User: Which surface does this antibody Fv cover on its target, a Halobacterial output domain-containing protein from Haloterrigena?

Target: MSRSQSSPITTEVVKEVAEQENVEPVELPPLYNAVDPASLEDLFDSSNSDVQVTFSYLEYQITVSDSGSIEVSLTQ

Starting design: VH: QVQLQESGPGLVAPSQSLSITCTVSGFSLLRYNVNWVRQPPGKGLEWLGMISNNGRKSYNSALKSRLSISKDNSKSQVFLKMNSLHTDDTARYYCARLGYDSLGYWGQGTTLTVSS VL: DIVLTQSPASLSASVGETVTITCRASGNIRDLLAWYQQKQGKSPQLLVYSADELADGVPSRFSGSGSGTQYSLKINSLQPEDFGSYYCQHVTRYVVTFGGGTKLEIK

A model of the two together, with the target as the first chain:
Amino acid sequence: MSRSQSSPITTEVVKEVAEQENVEPVELPPLYNAVDPASLEDLFDSSNSDVQVTFSYLEYQITVSDSGSIEVSLTQ
Amino acid sequence: QVQLQESGPGLVAPSQSLSITCTVSGFSLLRYNVNWVRQPPGKGLEWLGMISNNGRKSYNSALKSRLSISKDNSKSQVFLKMNSLHTDDTARYYCARLGYDSLGYWGQGTTLTVSS
Amino acid sequence: DIVLTQSPASLSASVGETVTITCRASGNIRDLLAWYQQKQGKSPQLLVYSADELADGVPSRFSGSGSGTQYSLKINSLQPEDFGSYYCQHVTRYVVTFGGGTKLEIK
């Protein structure tokens, strides 16, 4: 089992926000300041859920589903 | 423009304490994590610890008992304290800003020599 | 905790050659791996983040690759300014880990 704290979904969140901010991903703060990537991965591994998680990252509201879809919208 | 600059004592006697200040500009300590990294002469990089945007601290487990990291958000300063210095603590000490998976911005480093 | 093992520890090559440095992780790090160049007496500089993304301003002769536990930094057509030390790095919420480094000497 991998011991990585990141998942493909969390990497995609950062890339999407970087695109919205018009900066490189390296310029953004760590996503784990907003949400624990390992906890998201554990929640989605339960396989029988229609689960969505919504959290704030910078000025954005991020919604991630267990299907891997990512929605990014401004919170204001 | 993102900048980090370390300032420290240069030379310290064994068994004393080290205090180094990292002064940052061009970004807010309320948004970014700052990391401390050291490098003994001729050796590799060793992570010491970090302080997060909300003040959470993490330390290298081998050094945790001697390390303390703190910050003053309003002064844009991060502080490293290390107690009970040995000559093995002789190194160049850096602060660096953590982006999402990497340290994109580094200070120039400050050299600490631990010697009688 | 993730351990990063870099190889080789040192390497000599001529200008114009292509070299590859490897970084092996003790567990799956999901492409969260960065590469740094450090020239003598200077601070480390980011070359690659997210395993294969070049940092801004880095020459295209540098490239990163890999997945899972095996990662590489490739330098095509070595230039005199490429000598120095190279480090891989992984980060979690709690820990930053560096590889042991690779000294690249150019003849």
């Amino acid at each position: 089992m991998s011991r990585s704290q990141s998942s493909p979904i969390t990497t995609e969140v950062v890339k999407e926000v970087a695109e919205q901010e018009n900066v490189e991903p390296v310029e953004l703060p760590p996503l784990y300041n907003a949400v624990d990537p390992a906890s998201l991965e554990d929640l989605f591994d339960s396989s029988n859920s229609d689960v969505q998680v919504t959290f704030s990252y910078l000025e954005y509201q991020i919604t991630v589903s267990d299907s891997g879809s990512i929605e990014v919208s401004l919170t204001q | 423009q993102v900048q980090l600059q370390e300032s420290g004592p240069g030379l310290v006697a064994p068994s004393q304490s080290l205090s180094i200040t990292c002064t940052v500009s061009g970004f807010s300590l309320l948004r970014y994590n700052v990391n401390w990294v050291r490098q003994p002469p001729g050796k590799g990089l060793e992570w010491l610890g970090m302080i997060s945007n909300n003040g959470r601290k993490s330390y290298n487990s081998a050094l945790k008992s001697r390390l303390s990291i703190s910050k003053d958000n309003s002064k844009s300063q991060v502080f490293l304290k290390m107690n009970s210095l040995h000559t093995d603590d002789t190194a160049r000490y850096y602060c660096a800003r953590l982006g999402y998976d990497s340290l994109g911005y580094w200070g120039q480093g400050t050299t600490l020599t631990v010697s009688s | 905790d993730i351990v990063l093992t870099q190889s080789p520890a040192s390497l000599s090559a001529s200008v114009g050659e292509t070299v590859t440095i490897t970084c092996r992780a003790s567990g799956n790090i999901r492409d969260l791996l960065a590469w740094y160049q450090q020239k003598q007496g200077k601070s480390p500089q980011l070359l690659v983040y997210s395993a294969d993304e070049l940092a801004d301003g880095v020459p295209s002769r540098f490239s990163g690759s890999g997945s899972g536990t095996q990662y590489s930094l490739k330098i095509n057509s070595l230039q005199p300014e490429d000598f120095g030390s190279y480090y891989c790095q992984h980060v979690t919420r709690y820990v930053v880990t560096f590889g042991g480094g690779t000294k690249l000497e150019i003849k």

Advisor: It covers a patch of helices and loops centred on target E24 through N33, where acidic side chains flank V26, two prolines and Y32. Every structure and outcome here is computed, not measured. HC and LC mark the binder's heavy and light chains, each numbered sequentially; unprefixed residues are the target's. The parent is the best design so far.

User: HC Y32 in CDR-H1 hydrogen-bonds to the E27 backbone and packs against E27, L28 and P29. HC S102 grazes V26, and LC T92 grazes target Y32. Does HC Y32→N/HC S102→G/LC T92→S damage binding?

Advisor: It does; predicted binding suffers badly. No reliable pose emerges, so the new contacts are unknown. Losing the well-connected ring is a plausible cause, though no mutation is isolated.

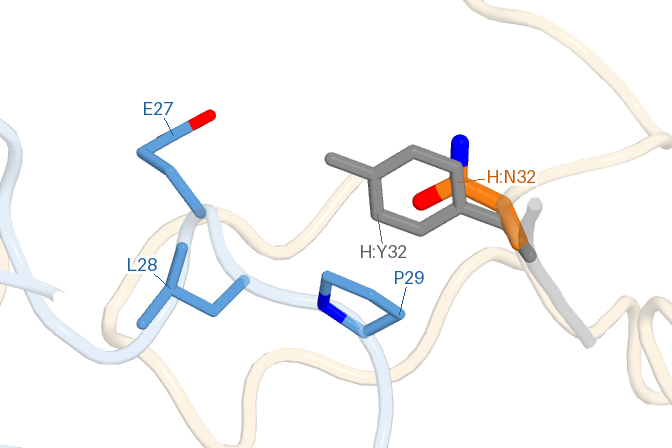
HC Y32→N, overlaid on the parent's pose near E27, L28 and P29, with the old side chain gray, the new orange and the target blue. Throughout, dashed lines are the polar contacts of just the one model drawn; a bond that most other predictions lack is treated as absent in the text.

User: HC R31 forms a salt bridge with E59. Framework residue LC Y49 hydrogen-bonds to E24 and rests on P25 and V26. Does HC R31→N/LC Y49→F bind better?

Advisor: No, it is predicted to bind worse, and its placement is uncertain. Phenylalanine lacks the hydroxyl and asparagine the charge, so either loss could matter.

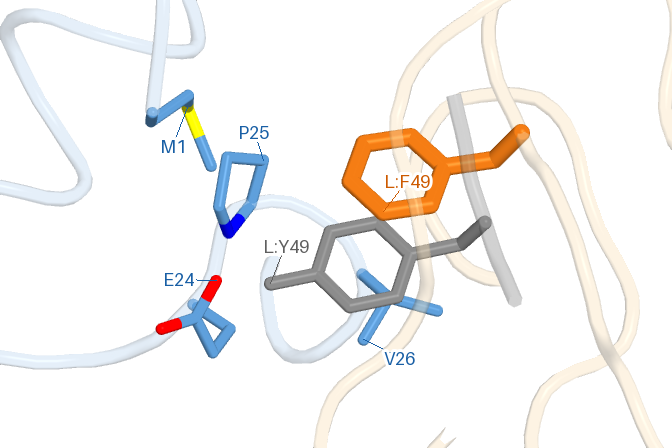
LC Y49→F beside E24, P25 and V26.

User: HC R97 in CDR-H3 pairs with E27, while LC Y94 has no steady contact. HC R97→L/LC Y94→S: keep or toss?

Advisor: Toss; modelled binding worsens. There is no trustworthy pose, but leucine cannot balance E27's charge, which may explain it.

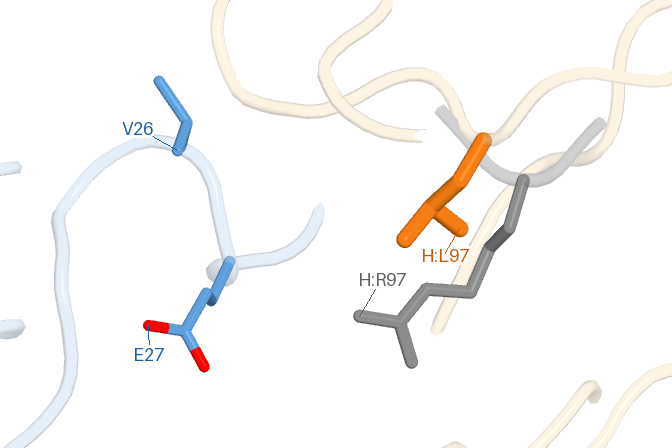
HC R97→L beside V26 and E27.

User: HC S52 brushes target N33, and HC L98 in CDR-H3 packs against P30 and target Y32. Could HC S52→T/HC L98→F cost some grip?

Advisor: No, the predicted grip stays about as before, so the parent stands. HC T52 has no steady contact, and HC F98 covers the same residues as leucine. LC R93 and LC Y94 gain contacts with target Y32, without evident benefit.

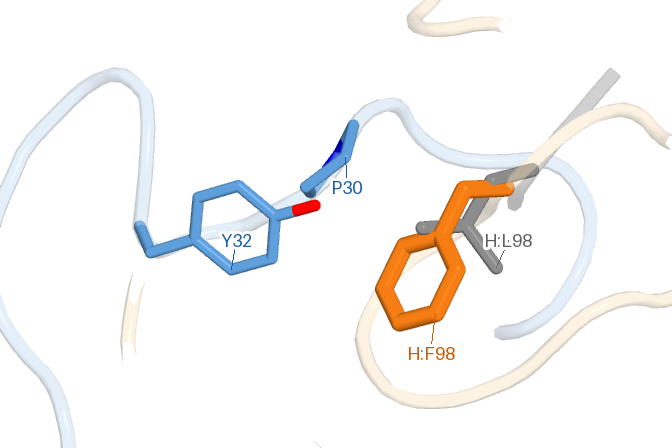
HC L98→F beside target P30 and Y32.

User: HC Y32 lies along E27 to P29, HC Y105 hydrogen-bonds to and packs against E27, and LC L32 skims T11. Does HC Y32→I/HC Y105→H/LC L32→H enhance affinity?

Advisor: No, computed affinity is greatly diminished, with no dependable pose. Both variants replacing HC Y32 fare badly, suggesting its ring and hydroxyl matter, although each carries other mutations.

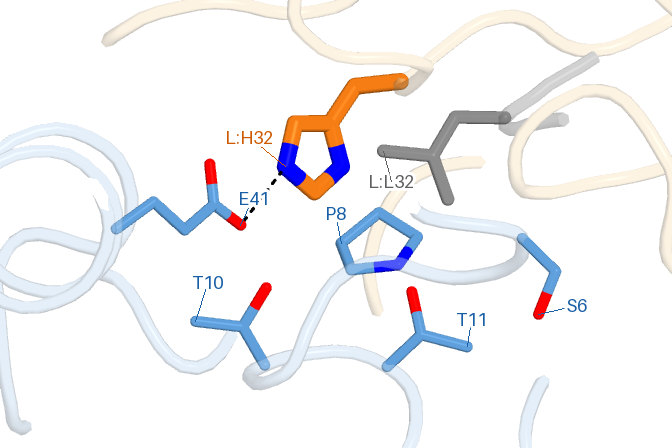
LC L32→H near P8, T10 and T11.

User: LC R30 in CDR-L1 packs and forms a salt bridge with E41. LC A55 in CDR-L2 and LC V95 make no lasting contact. With LC R30→G/LC A55→K/LC V95→S, would the binder hold more firmly?

Advisor: Yes, more firmly in the prediction, and this becomes the parent. LC G30 gives up E41 and just brushes P8, while LC S95 stays uninvolved. LC K55 forms salt bridges with E24 and E27 and packs against V26, and neighbouring LC D56 now meets E24. A positive charge between two glutamates is the likeliest benefit, though it is not tested alone.

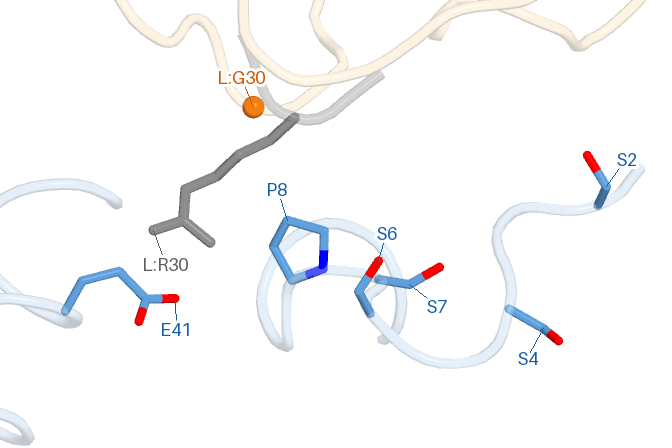
LC R30→G near P8 and E41.

User: HC N33 in CDR-H1 hydrogen-bonds to target N33, HC R56 grazes target Y32, and LC D31 pairs with R3. Does HC N33→R/HC R56→K/LC D31→N harm binding?

Advisor: It does; predicted binding suffers. HC R33 retains the hydrogen bond and packs against P30 and target Y32, while HC K56 has no steady contact. LC N31 trades its salt bridge for contacts with the S6 backbone and P8. That trade, or arginine's bulk, may be responsible.

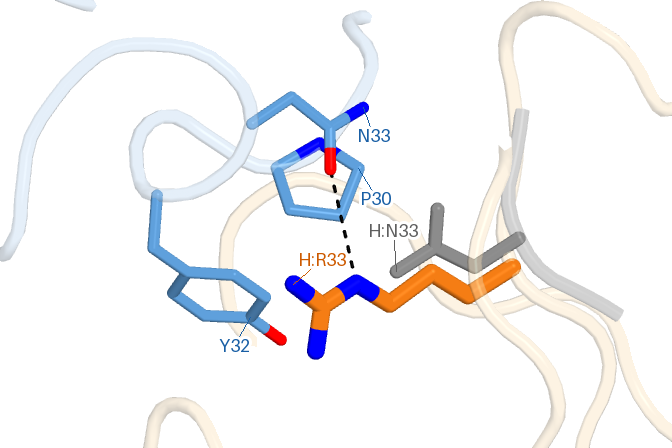
HC N33→R beside target P30, Y32 and N33.

User: HC Y100 in CDR-H3 hydrogen-bonds to T11, packs against V14 and bonds backbone to backbone with L28. LC Y49 spans E24 to V26. Is binding better with HC Y100→W/LC Y49→N?

Advisor: No, worse in the model. HC W100 keeps the backbone bond and packs against T11, V14 and P25, but loses the T11 hydrogen bond. LC N49 hardly reaches V26, and LC K55 loses its bridge to E24. The weakened hold on that stretch probably outweighs the added packing.

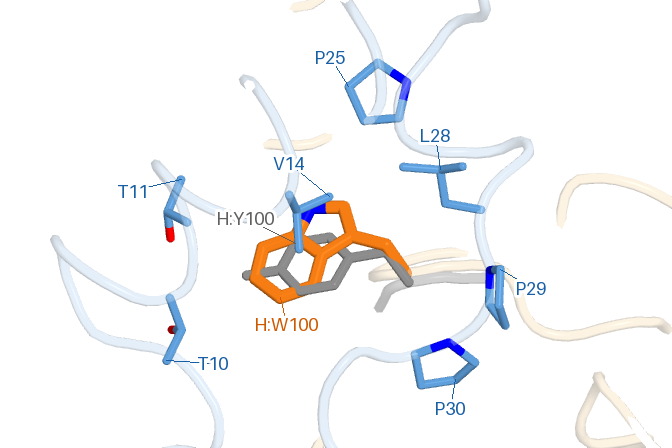
HC Y100→W among T11, V14, P25 and L28.

User: HC R56 lightly touches target Y32, and HC R97 pairs with E27. Keep or toss HC R56→E/HC R97→Y?

Advisor: Toss; predicted binding worsens. HC E56 makes no steady contact. HC Y97 packs against E27 and bonds to its backbone, but the salt bridge is gone. As with leucine, the missing positive charge is a reasonable suspect.

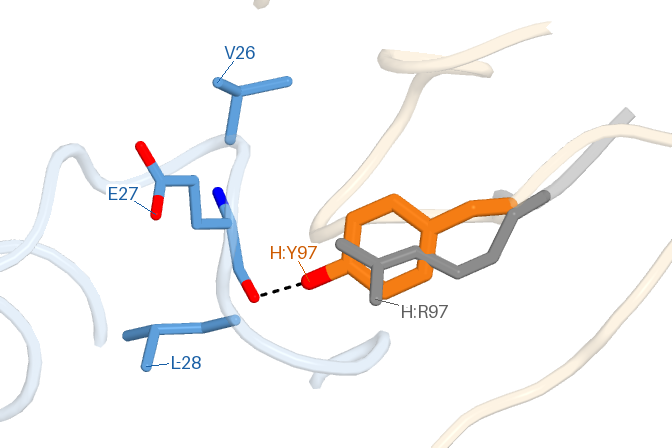
HC R97→Y beside V26, E27 and L28.

User: HC N33 bonds to target N33, and LC T92 in CDR-L3 grazes target Y32. Could HC N33→D/LC T92→A loosen the grip?

Advisor: No, the modelled grip tightens, giving a new parent. HC D33 hydrogen-bonds to both target Y32 and N33 and packs against the tyrosine, which LC A92 still only grazes. LC R93 also gains a salt bridge with D36. A short hydrogen-bond acceptor seems to suit these two donors, though the mutations are not separated.

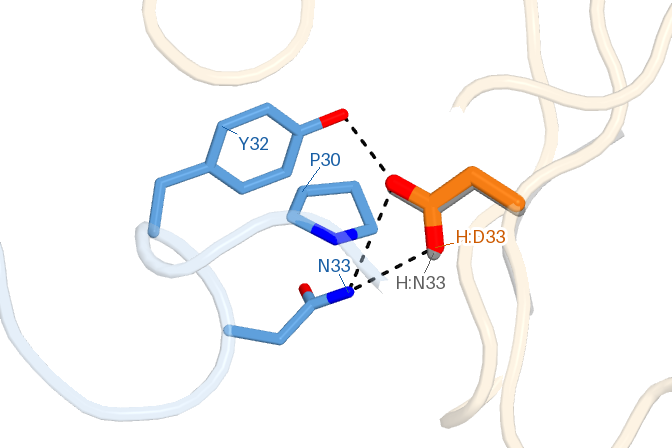
HC N33→D beside target P30, Y32 and N33.

User: HC R31 in CDR-H1 pairs with E59, and HC G104 in CDR-H3 skims V26. Does HC R31→I/HC G104→N enhance affinity?

Advisor: Yes, computed affinity is enhanced, and both mutations carry forward. HC I31 leaves E59 and packs against P29, while HC N104 packs against V26 and hydrogen-bonds to its backbone. Either could help. The E59 bridge appears dispensable, which casts more suspicion on LC Y49→F in the earlier pairing.

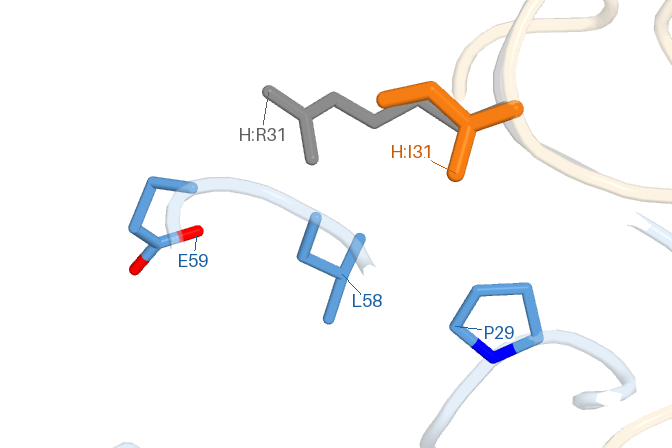
HC R31→I near P29, L58 and E59.

User: LC Y49 bonds to E24 and lies across E24, P25 and V26. LC Y94 now packs against target Y32. Would LC Y49→D/LC Y94→L hold more firmly?

Advisor: No, much less firmly, by the prediction. LC D49 keeps only V26, LC L94 scarcely touches target Y32, and the bridge from LC K55 to E24 disappears. Aspartate probably hurts by both removing a ring and putting negative charge near E24.

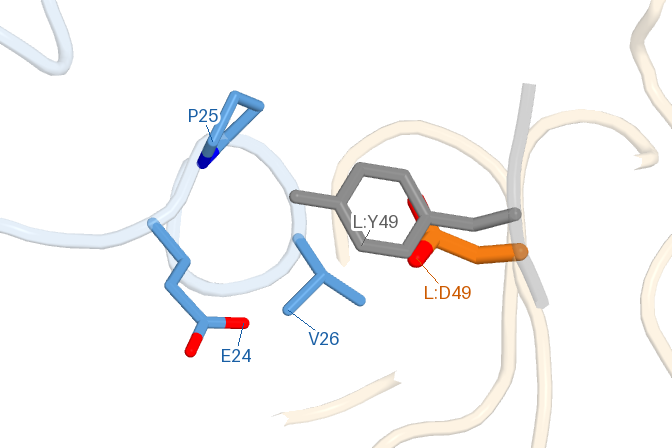
LC Y49→D beside E24, P25 and V26.

User: HC L98 packs against P30 and target Y32. LC L54 grazes E24, and LC D56 packs and makes a backbone hydrogen bond there, despite their like charges. Does HC L98→Y/LC L54→I/LC D56→G damage binding?

Advisor: It does; modelled binding suffers. HC Y98 and LC I54 keep their predecessors' contacts, while LC G56 retains only the backbone bond. LC K55 loses E24 and V26, so glycine may unsettle CDR-L2 by more than removing the repulsion gains.

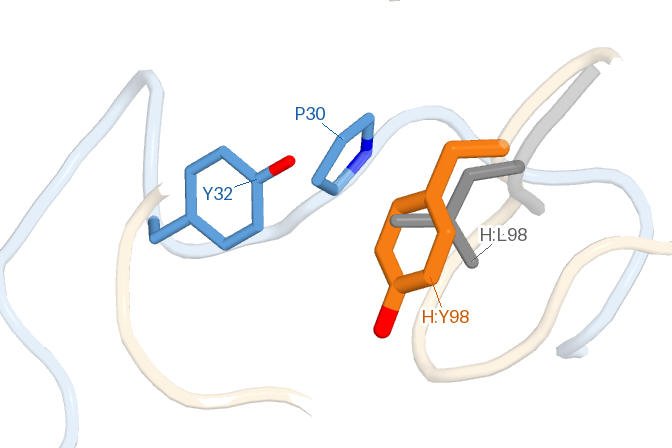
HC L98→Y beside target P30 and Y32.

User: HC D101 brushes V26. LC R93 in CDR-L3 packs against target Y32 and D36, bonding to the former's backbone and forming a salt bridge with the latter. Does HC D101→N/LC R93→V bind better?

Advisor: No, predicted binding is about the same, and the parent stays. HC N101 has no steady contact, and LC V93 only packs against target Y32. The D36 bridge may contribute little, unless removing an aspartate near this acidic surface compensates.

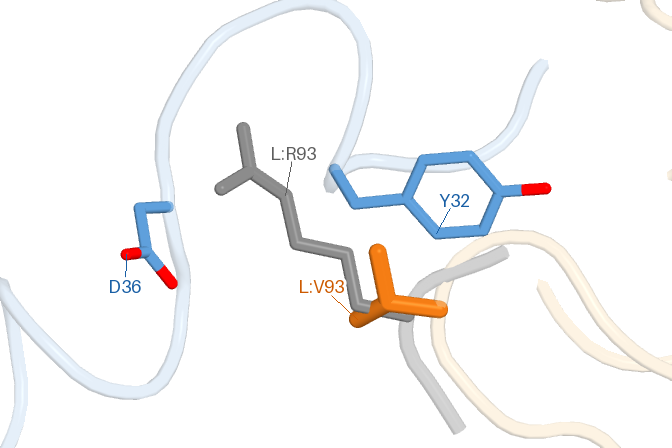
LC R93→V beside target Y32 and D36.

User: HC D33 hydrogen-bonds to target Y32 and N33, and LC D31 in CDR-L1 pairs with R3. HC D33→L/LC D31→N: keep or toss?

Advisor: Toss; computed binding worsens sharply. HC L33 packs against P30 and target Y32 but cannot make those hydrogen bonds, and LC N31 exchanges R3 for packing against P8. Both polar losses could contribute; LC D31→N also appears in an earlier weaker variant.

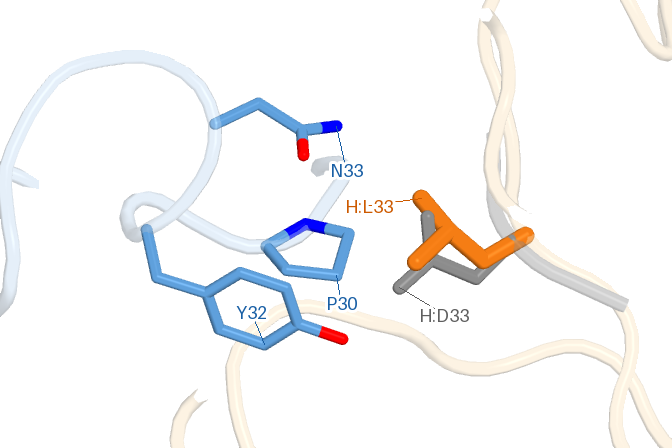
HC D33→L beside target P30, Y32 and N33.

User: HC Y100 engages T11, V14 and L28, LC G30 grazes R3, and LC Y49 covers E24 to V26. Could HC Y100→K/LC G30→D/LC Y49→I cost some grip?

Advisor: Yes, the predicted grip loosens greatly, and no convincing pose remains. Removing two tyrosines that combine packing with hydrogen bonding is the likely reason.

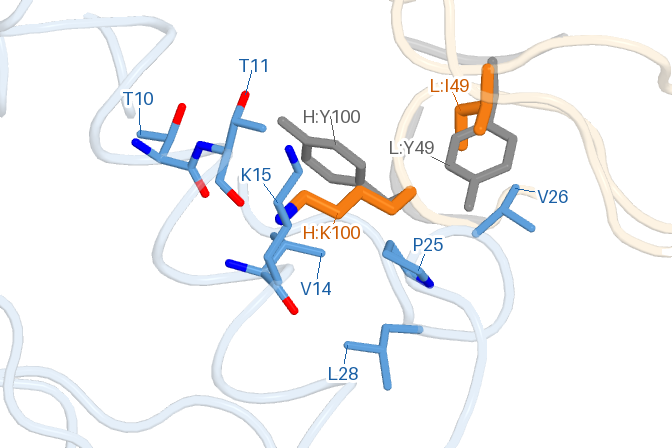
HC Y100→K/LC Y49→I, overlaid on the parent's pose near T11, V14, P25, V26 and L28.

User: Which design is best overall, and what does this target want?

Advisor: The best carries HC R31→I/HC N33→D/HC G104→N/LC R30→G/LC A55→K/LC T92→A/LC V95→S. It is predicted to bind far better than the start, with a confidently modelled interface.

Its sequence: VH: QVQLQESGPGLVAPSQSLSITCTVSGFSLLIYDVNWVRQPPGKGLEWLGMISNNGRKSYNSALKSRLSISKDNSKSQVFLKMNSLHTDDTARYYCARLGYDSLNYWGQGTTLTVSS VL: DIVLTQSPASLSASVGETVTITCRASGNIGDLLAWYQQKQGKSPQLLVYSADELKDGVPSRFSGSGSGTQYSLKINSLQPEDFGSYYCQHVARYSVTFGGGTKLEIK

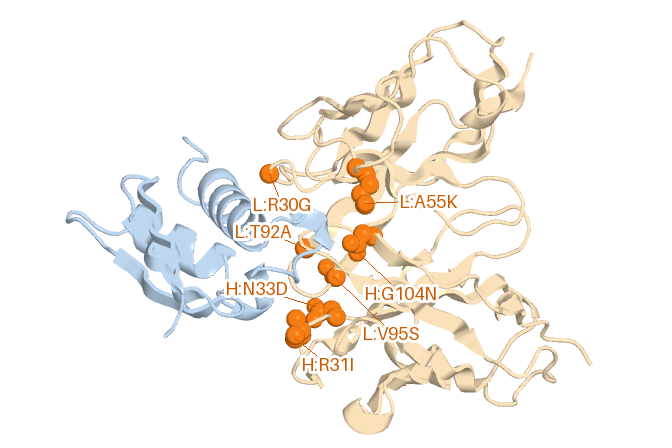
The final complex, with the target pale blue, the binder pale orange and side chains differing from the start as orange spheres.

Since the mutations come in groups, individual roles are inferred. The predictions favor tyrosines that both pack and hydrogen-bond: HC Y32 and HC Y105 at E27, HC Y100 at T11 and V14, and LC Y49 along E24 to V26. They favor positive charges at HC R97 and LC K55, facing E27 and E24, and short polar side chains at HC D33, facing target Y32 and N33, and HC N104, at V26. Nonpolar HC I31 and HC L98 suit P29 and P30, and LC D31 appears worth keeping opposite R3.

The salt bridges to E41, E59 and D36 seem expendable. The predictions argue against replacing those tyrosines, neutralizing HC R97, putting arginine or leucine at HC position 33, or placing an acid at LC position 49.